Biochemist: The target is the light-independent protochlorophyllide reductase subunit B-like C-terminal domain-containing protein from Bacillales.

Target sequence: MKWQDESAQLLDELMKPLPVFVRPMAKKSIKSKVEQVAQQAGAEEVNKDHVVRGYIMAAPDKSRAVTALEANQIDLSPYADLLK

Starting antibody Fv: VH: EVKLEESGGGLVQPGGSMKLSCVASRFISRIPLLNWVRQSPEKGLEWVAQILSYGENPATHYAESVKGRFTISRDDSKSSVYLQMNNLRAEDTGIYYCTGLDENNWGQGTLVTVSA VL: DIVMTQAAPSVPVTPGESVSISCRSSKSLEHEDGIHELYWFLQRPGQSPQLLIYRADIRASGVPDRFSGSGSGTAFTLRISRVEAEDVGVYYCMQWSEGNSTFGAGTKLELK

A model of the two together, with the target as the first chain:
Amino acid sequence: MKWQDESAQLLDELMKPLPVFVRPMAKKSIKSKVEQVAQQAGAEEVNKDHVVRGYIMAAPDKSRAVTALEANQIDLSPYADLLK
Amino acid sequence: EVKLEESGGGLVQPGGSMKLSCVASRFISRIPLLNWVRQSPEKGLEWVAQILSYGENPATHYAESVKGRFTISRDDSKSSVYLQMNNLRAEDTGIYYCTGLDENNWGQGTLVTVSA
Amino acid sequence: DIVMTQAAPSVPVTPGESVSISCRSSKSLEHEDGIHELYWFLQRPGQSPQLLIYRADIRASGVPDRFSGSGSGTAFTLRISRVEAEDVGVYYCMQWSEGNSTFGAGTKLELK
């Protein structure tokens, strides 16, 4: 599935809090969820909204996810239901 | 401030089996990469196994000395991680800790003694 | 596996002195962006290990600033300035570069 450049960049930035050797495994799992979100939305390519939604859904801890998203200047107000 | 508590240790004969549990005081998912580390006077600290919590099929890794004998698993609904230990040997004797390593979360440990 | 070597099994110290504890790896620990996944732990008598330093030079939360880490590649140092009695224990370095983490044998800090 095709990804916008800024979406791929955001996913890479979200991995930086993790130990380096873990990042590829975590990224693969998150990428899978992001693509599911995009497919269910009927999208032809992945945008940043899909990345944020998939990341929140795949992340094991919502508070860590919030910290990482805020460090990347993401407005969390559209995602309140997912962060509950 | 996720606190971890190990249990399930005890005395076991060589060749026997034992299952260790690690229970978190809060959501264990806040420690996405959880490890078992053991300690003995002869070998000091020795990493045993790890499990990553991202995704539905979490990645696992094992020390060469325990591959094929030990299985790490997790059940987030019970806030728990487990270590199934089979075909135990005397060199498996030690205090077993569960820990995030990079999260500074260590339990108090549970003693496993493998002795005839 | 990457072998971690702490050449000194113990280091005697007088309170108020500064000391350094060395750790070497059998392989470079440098990853992309210059990060070294090299960790220092202290285990005080009768206690579980506690994290002091991660990524070679970053202090864990709550660790006093008299503890500092340095080094790169294959050679790393933990420095303890103005040693206090509570610093007694065993110091371990650990690498976590390739999934399989490995620990040094430990260096015991003892009061003279």
């Amino acid at each position: 599935m095709k990804w916008q450049d800024e979406s791929a960049q955001l996913l890479d930035e979200l991995m930086k809090p993790l130990p380096v050797f873990v990042r590829p495994m975590a990224k693969k799992s998150i990428k899978s969820k992001v693509e599911q979100v995009a497919q269910q939305a009927g999208a032809e390519e992945v945008n940043k909204d899909h990345v944020v939604r998939g990341y929140i859904m795949a992340a094991p801890d919502k508070s860590r996810a919030v910290t990482a998203l805020e460090a990347n200047q993401i407005d969390l107000s559209p995602y309140a239901d997912l962060l509950k | 401030e996720v606190k971890l508590e190990e249990s399930g240790g005890g005395l076991v004969q060589p060749g026997g089996s034992m299952k260790l549990s690690c229970v978190a005081s809060r959501f264990i998912s806040r420690i996405p990469l959880l490890n078992w580390v053991r300690q003995s006077p002869e070998k000091g600290l020795e990493w045993v196994a790890q499990i990553l919590s991202y995704g539905e099929n979490p990645a696992t890794h094992y020390a060469e000395s325990v591959k094929g004998r030990f299985t790490i698993s997790r059940d987030d609904s019970k806030s728990s991680v487990y270590l199934q230990m089979n075909n135990l040997r005397a060199e498996d004797t030690g205090i077993y800790y569960c820990t995030g390593l990079d999260e500074n979360n260590w339990g108090q440990g549970t003693l496993v003694t493998v002795s005839a | 596996d990457i072998v971690m070597t702490q050449a000194a099994p113990s280091v005697p110290v007088t309170p108020g002195e500064s000391v350094s504890i060395s750790c070497r790896s059998s392989k470079s620990l440098e990853h992309e962006d210059g990060i070294h996944e090299l960790y220092w732990f202290l285990q005080r008598p009768g206690q579980s290990p506690q994290l002091l330093i991660y990524r070679a030079d970053i202090r864990a939360s709550g660790v006093p600033d008299r503890f500092s880490g340095s080094g790169s590649g294959t050679a790393f140092t933990l420095r303890i300035s103005r040693v206090e009695a509570e610093d007694v224990g065993v110091y371990y370095c650990m690498q976590w570069s390739e999934g399989n983490s490995t620990f040094g044998a430990g260096t015991k800090l003892e009061l003279k």

Structural biologist: All structures and outcomes here are computed from modelled interfaces, not measured.

Biochemist: Numbering each chain sequentially, suppose light W96G were present. Would the antibody be predicted to bind more poorly?

Structural biologist: Yes, more poorly. Light W96, in CDR-L3, rests against target P19 and F21. Glycine probably leaves those nonpolar rings uncovered, though the variant cannot be placed reliably.

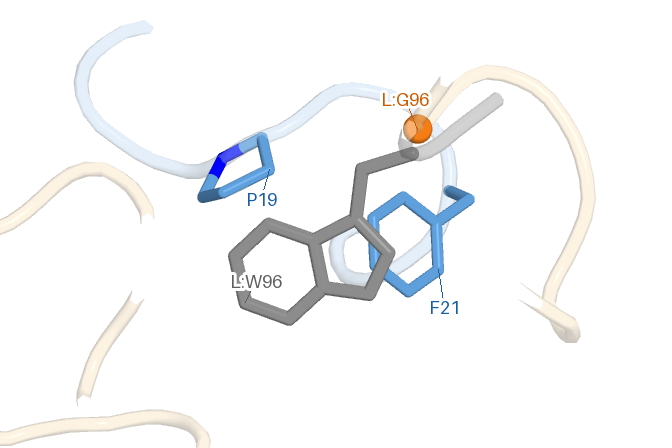
Light W96G near target P19 and F21, with the old side chain gray, the new residue orange and the target blue. These views use one predicted model apiece and draw its polar contacts as dashes; some don't hold up in repeat predictions, and the text doesn't count them.

Biochemist: Assess whether heavy L33F/light G99E damages predicted binding.

Structural biologist: It doesn't; binding is stable. In CDR-H1, heavy F33 keeps leucine's contact with target V22 and adds P19. Light E99 packs against target F21, which glycine only grazes. Elsewhere, heavy S29 and Y54 lose some packing, perhaps cancelling the gains. The parent sequence stays.

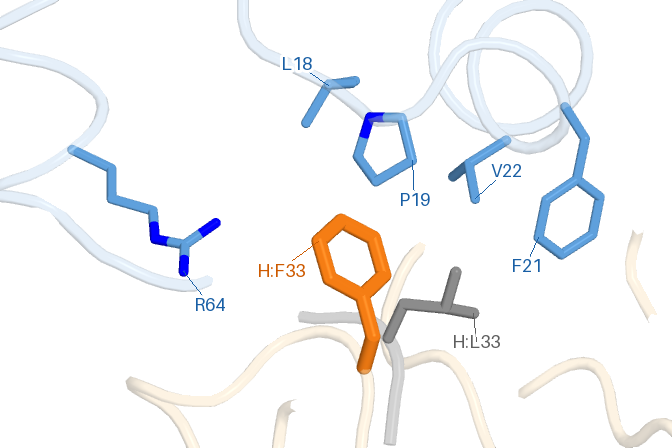
Heavy L33F with target L18, P19, F21, V22 and R64.

Biochemist: Does light I35Y push the expected affinity up or down?

Structural biologist: Down. Light I35, in CDR-L1, makes a nonpolar contact with target V20. Tyrosine may be too bulky there, but no dependable pose emerges to show it.

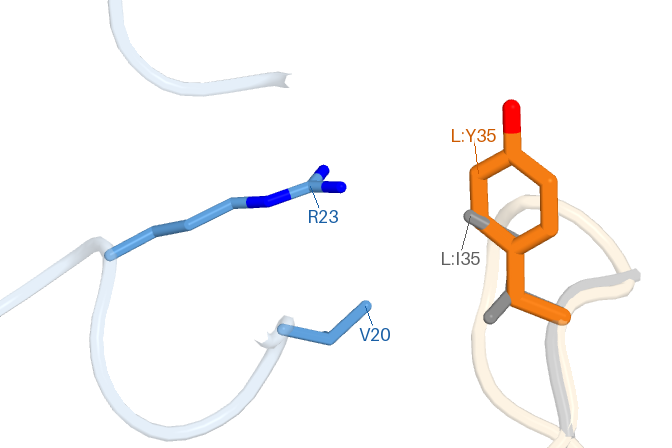
Light I35Y overlaid on the parent's pose, with target V20 and R23.

Biochemist: Characterise the predicted effect of heavy S53A/heavy G55L/light E37Y.

Structural biologist: Strongly unfavourable. In the parent's CDR-H2, heavy S53 touches target P60, and heavy G55 skims target S29 and A58. Light E37, in CDR-L1, packs against target P19 and hydrogen-bonds to the V20 backbone. Losing that bond could hurt, but the variant's placement is uncertain and no replacement can be blamed alone.

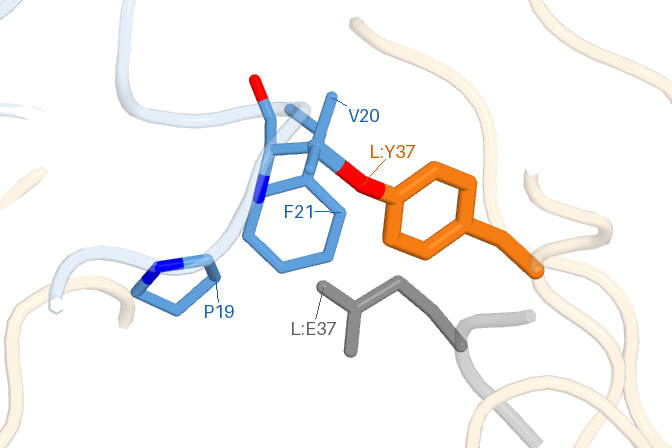
Light E37Y with target P19, V20 and F21.

Biochemist: Choose one predicted label for light W96F: beneficial, detrimental or neutral.

Structural biologist: Detrimental, with no trustworthy pose. Phenylalanine is aromatic but smaller than tryptophan. Since glycine also fares worse, I infer that covering target P19 and F21 takes the larger ring system.

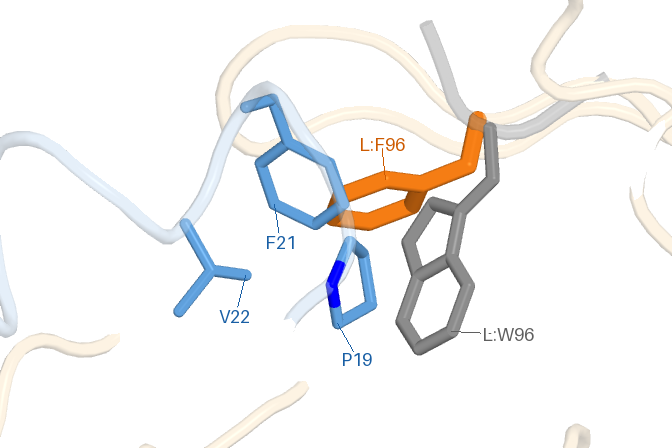
Light W96F overlaid on the parent's pose, with target P19, F21 and V22.

Biochemist: With light E37I, would the modelled antibody be a poorer binder?

Structural biologist: Yes, a poorer one, and its position on the target is unclear. Isoleucine could plausibly pack against target P19, but its side chain cannot hydrogen-bond to the V20 backbone. This position seems to need a well-placed acceptor such as glutamate.

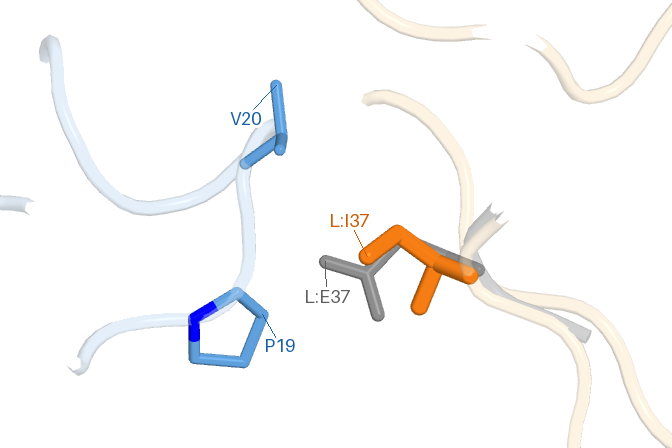
Light E37I overlaid on the parent's pose, with target P19 and V20.

Biochemist: Does heavy S29R/S53T damage computed binding?

Structural biologist: It does; binding suffers. Both serines lie against target P60, and heavy S29, in CDR-H1, also hydrogen-bonds to its backbone. Larger side chains might crowd that loop, but without a credible pose the cause stays open. We still have the original parent sequence.

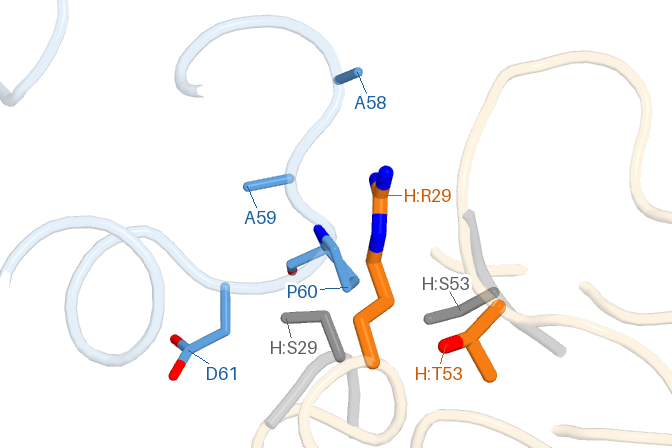
Heavy S29R/S53T with target A58, A59, P60 and D61.

Biochemist: Which way does heavy S53I/N57L/P58E push predicted affinity?

Structural biologist: Up, so this becomes the parent sequence. In CDR-H2, heavy N57 and P58 have no lasting contacts. Now heavy L57 lies against target M25, K28 and S29, heavy E58 brushes M25, and heavy I53 gives up serine's contact with P60.

Heavy Y54 gains packing against target M25 and S29, and heavy E103 against R64. Meanwhile heavy S29 lets go of target P60, and heavy P32 of R64. Leucine plausibly suits the methionine and the lysine's hydrocarbon stem on this helix, but the replacements share the credit.

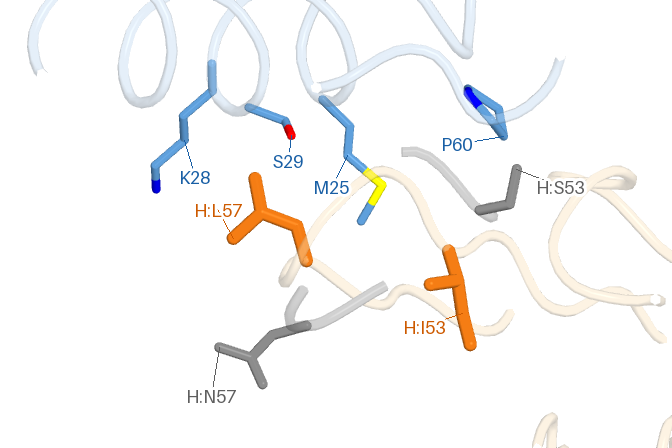
Heavy N57L and S53I with target M25, K28, S29 and P60.

Biochemist: How would you characterise the expected effect of heavy R30I/L52M?

Structural biologist: Neutral: binding is essentially unaltered. Heavy I30 packs against target D61, where arginine now only grazes P60 and D61. Heavy M52 keeps leucine's contacts with target V22 and M25 and adds F21. The extra contact brings no clear benefit, so neither is kept.

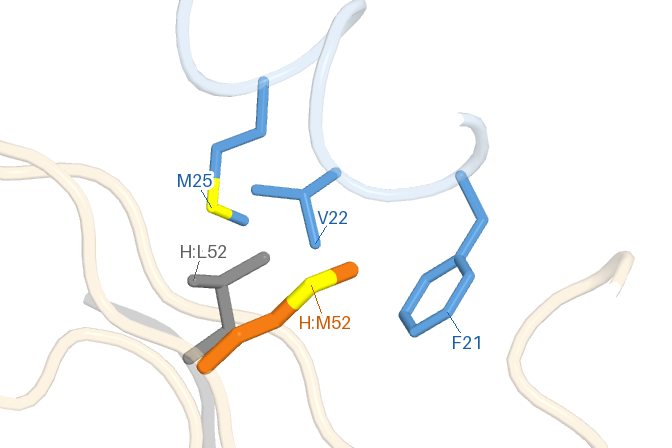
Heavy L52M with target F21, V22 and M25.

Biochemist: Is heavy P32I predicted to be beneficial, detrimental or neutral?

Structural biologist: Beneficial, and it joins the parent sequence. Both residues pack against target P60, and heavy E103 actually loses packing against target R64, so the contacts don't explain the gain. Perhaps isoleucine fits more snugly, or removing proline lets CDR-H1 relax.

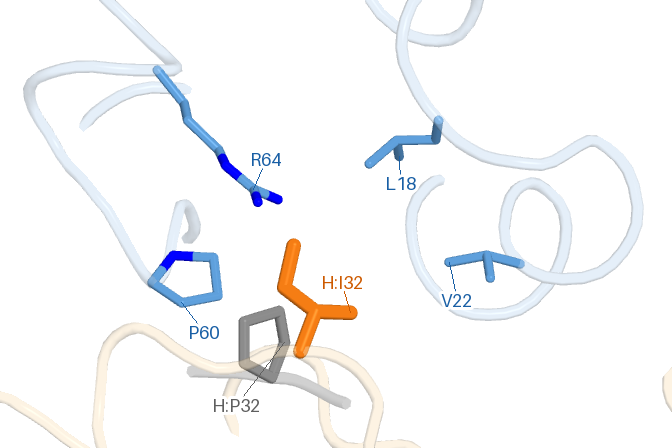
Heavy P32I with target L18, V22, P60 and R64.

Biochemist: Suppose heavy Y54L/heavy E103R/light E98I were present. Would predicted binding be poorer?

Structural biologist: Yes, far poorer, with no convincing pose. Heavy Y54 nestles among target L18, A26, I30, A58, A59 and P60, a space leucine may underfill. Heavy E103, in CDR-H3, forms a salt bridge with target R64, which arginine would be expected to repel. Light E98 merely brushes target F21. The trial cannot apportion the damage.

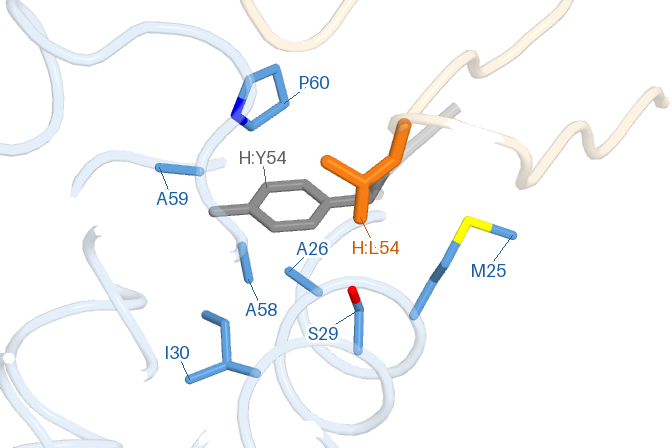
Heavy Y54L overlaid on the parent's pose, with target M25, A26, S29, I30, A58, A59 and P60.

Biochemist: Assess whether heavy A59T harms modelled binding.

Structural biologist: It does; binding weakens. Alanine and threonine both touch target M25 from CDR-H2, so the contacts offer no explanation. A branched, polar side chain may sit less comfortably against methionine. Alanine stays.

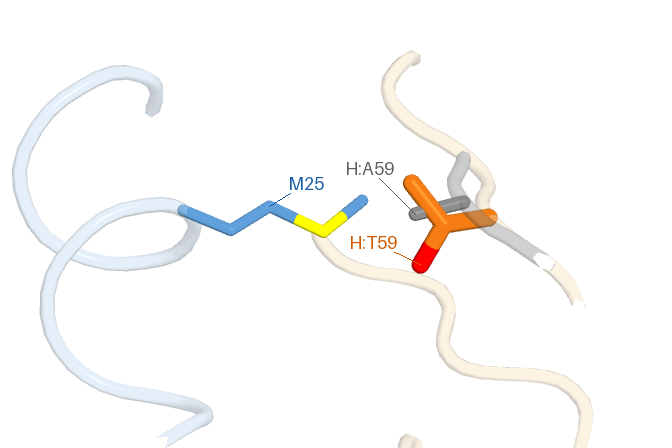
Heavy A59T with target M25.

Biochemist: Does heavy I53K/G55D move the computed affinity up or down?

Structural biologist: Up, and both enter the parent sequence. Heavy G55 only skims target S29, A58 and P60. Aspartate instead hydrogen-bonds to target S29, forms a salt bridge with K33 and packs against A58. Heavy E56 also gains a hydrogen bond to target S29. Heavy K53 grazes target M25 and P60, where isoleucine has no stable contact. The new polar pairings are the likeliest explanation, although aspartate is not tested alone.

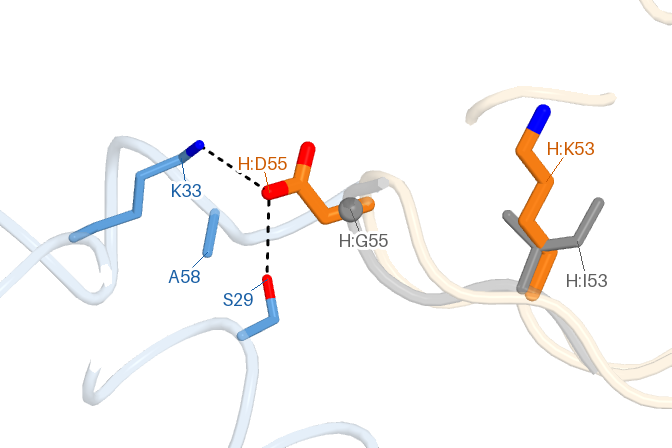
Heavy G55D and I53K with target S29, K33 and A58.

Biochemist: Characterise the predicted effect of light E98D.

Structural biologist: Neutral. Either acid makes only glancing contact with target F21 from CDR-L3, so shortening the side chain probably matters little. Glutamate remains.

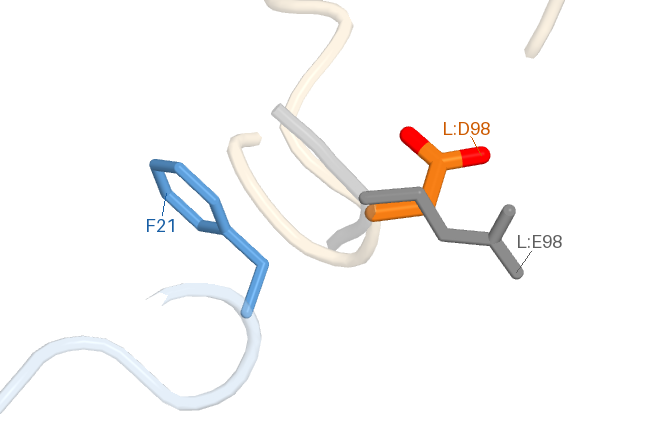
Light E98D with target F21.

Biochemist: Which predicted label fits heavy Q50M/L57Y: beneficial, detrimental or neutral?

Structural biologist: Neutral. Heavy M50, in CDR-H2, meets target F21 as glutamine does, and heavy Y57 covers target M25, K28 and S29 as leucine does. The pair seems to preserve the packing without improving it, and is not carried forward.

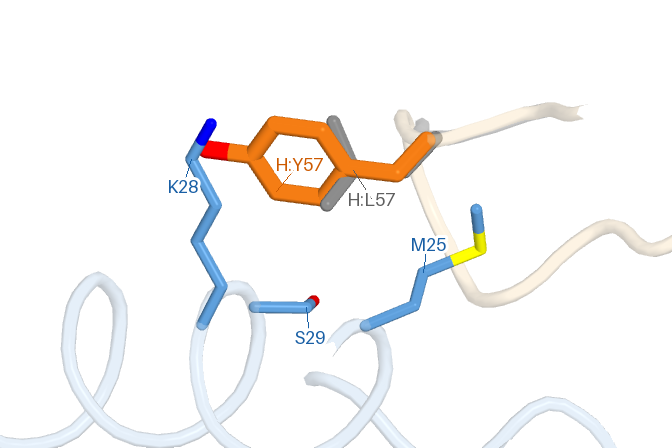
Heavy L57Y with target M25, K28 and S29.

Biochemist: Which design is best overall?

Structural biologist: The one carrying heavy P32I/S53K/G55D/N57L/P58E, with the light chain unchanged. It is predicted to bind far better than the starting antibody, and its interface is modelled with confidence.

Its sequence is: VH: EVKLEESGGGLVQPGGSMKLSCVASRFISRIILLNWVRQSPEKGLEWVAQILKYDELEATHYAESVKGRFTISRDDSKSSVYLQMNNLRAEDTGIYYCTGLDENNWGQGTLVTVSA VL: DIVMTQAAPSVPVTPGESVSISCRSSKSLEHEDGIHELYWFLQRPGQSPQLLIYRADIRASGVPDRFSGSGSGTAFTLRISRVEAEDVGVYYCMQWSEGNSTFGAGTKLELK

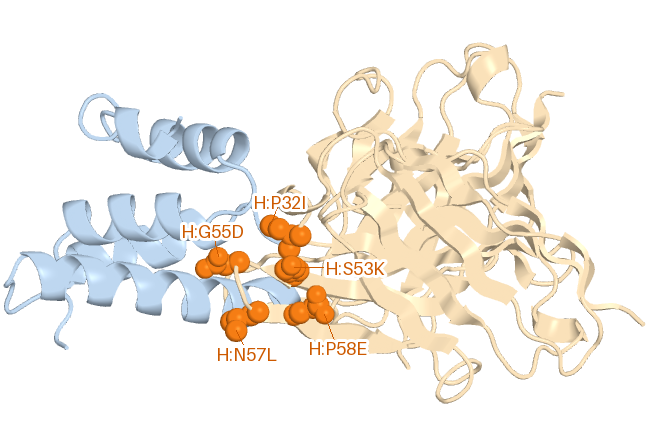
The whole final complex, with the target pale blue, the antibody pale orange and side chains that differ from the start as orange spheres.

Biochemist: What does this target want from a binder?

Structural biologist: The predictions favour nonpolar packing edged with well-placed acids. Around target P19 to F21, they favour a large aromatic in light W96, a compact aliphatic in light I35 and a hydrogen-bond acceptor in light E37. On the heavy side, they favour I32 against target P60, leucine or tyrosine at 57 along the M25 helix, and a small residue at 59.

With evidence only from combined replacements, they also favour the aromatic heavy Y54 between that helix and the P60 loop, and acidic heavy D55 and E103 facing target K33 and R64.

They argue against shrinking light W96, putting tyrosine at light 35, making light E37 hydrophobic or putting threonine at heavy 59. Reversing the charge of heavy E103 looks risky too. Extra contact with target F21 brings no clear predicted gain in the combinations tried.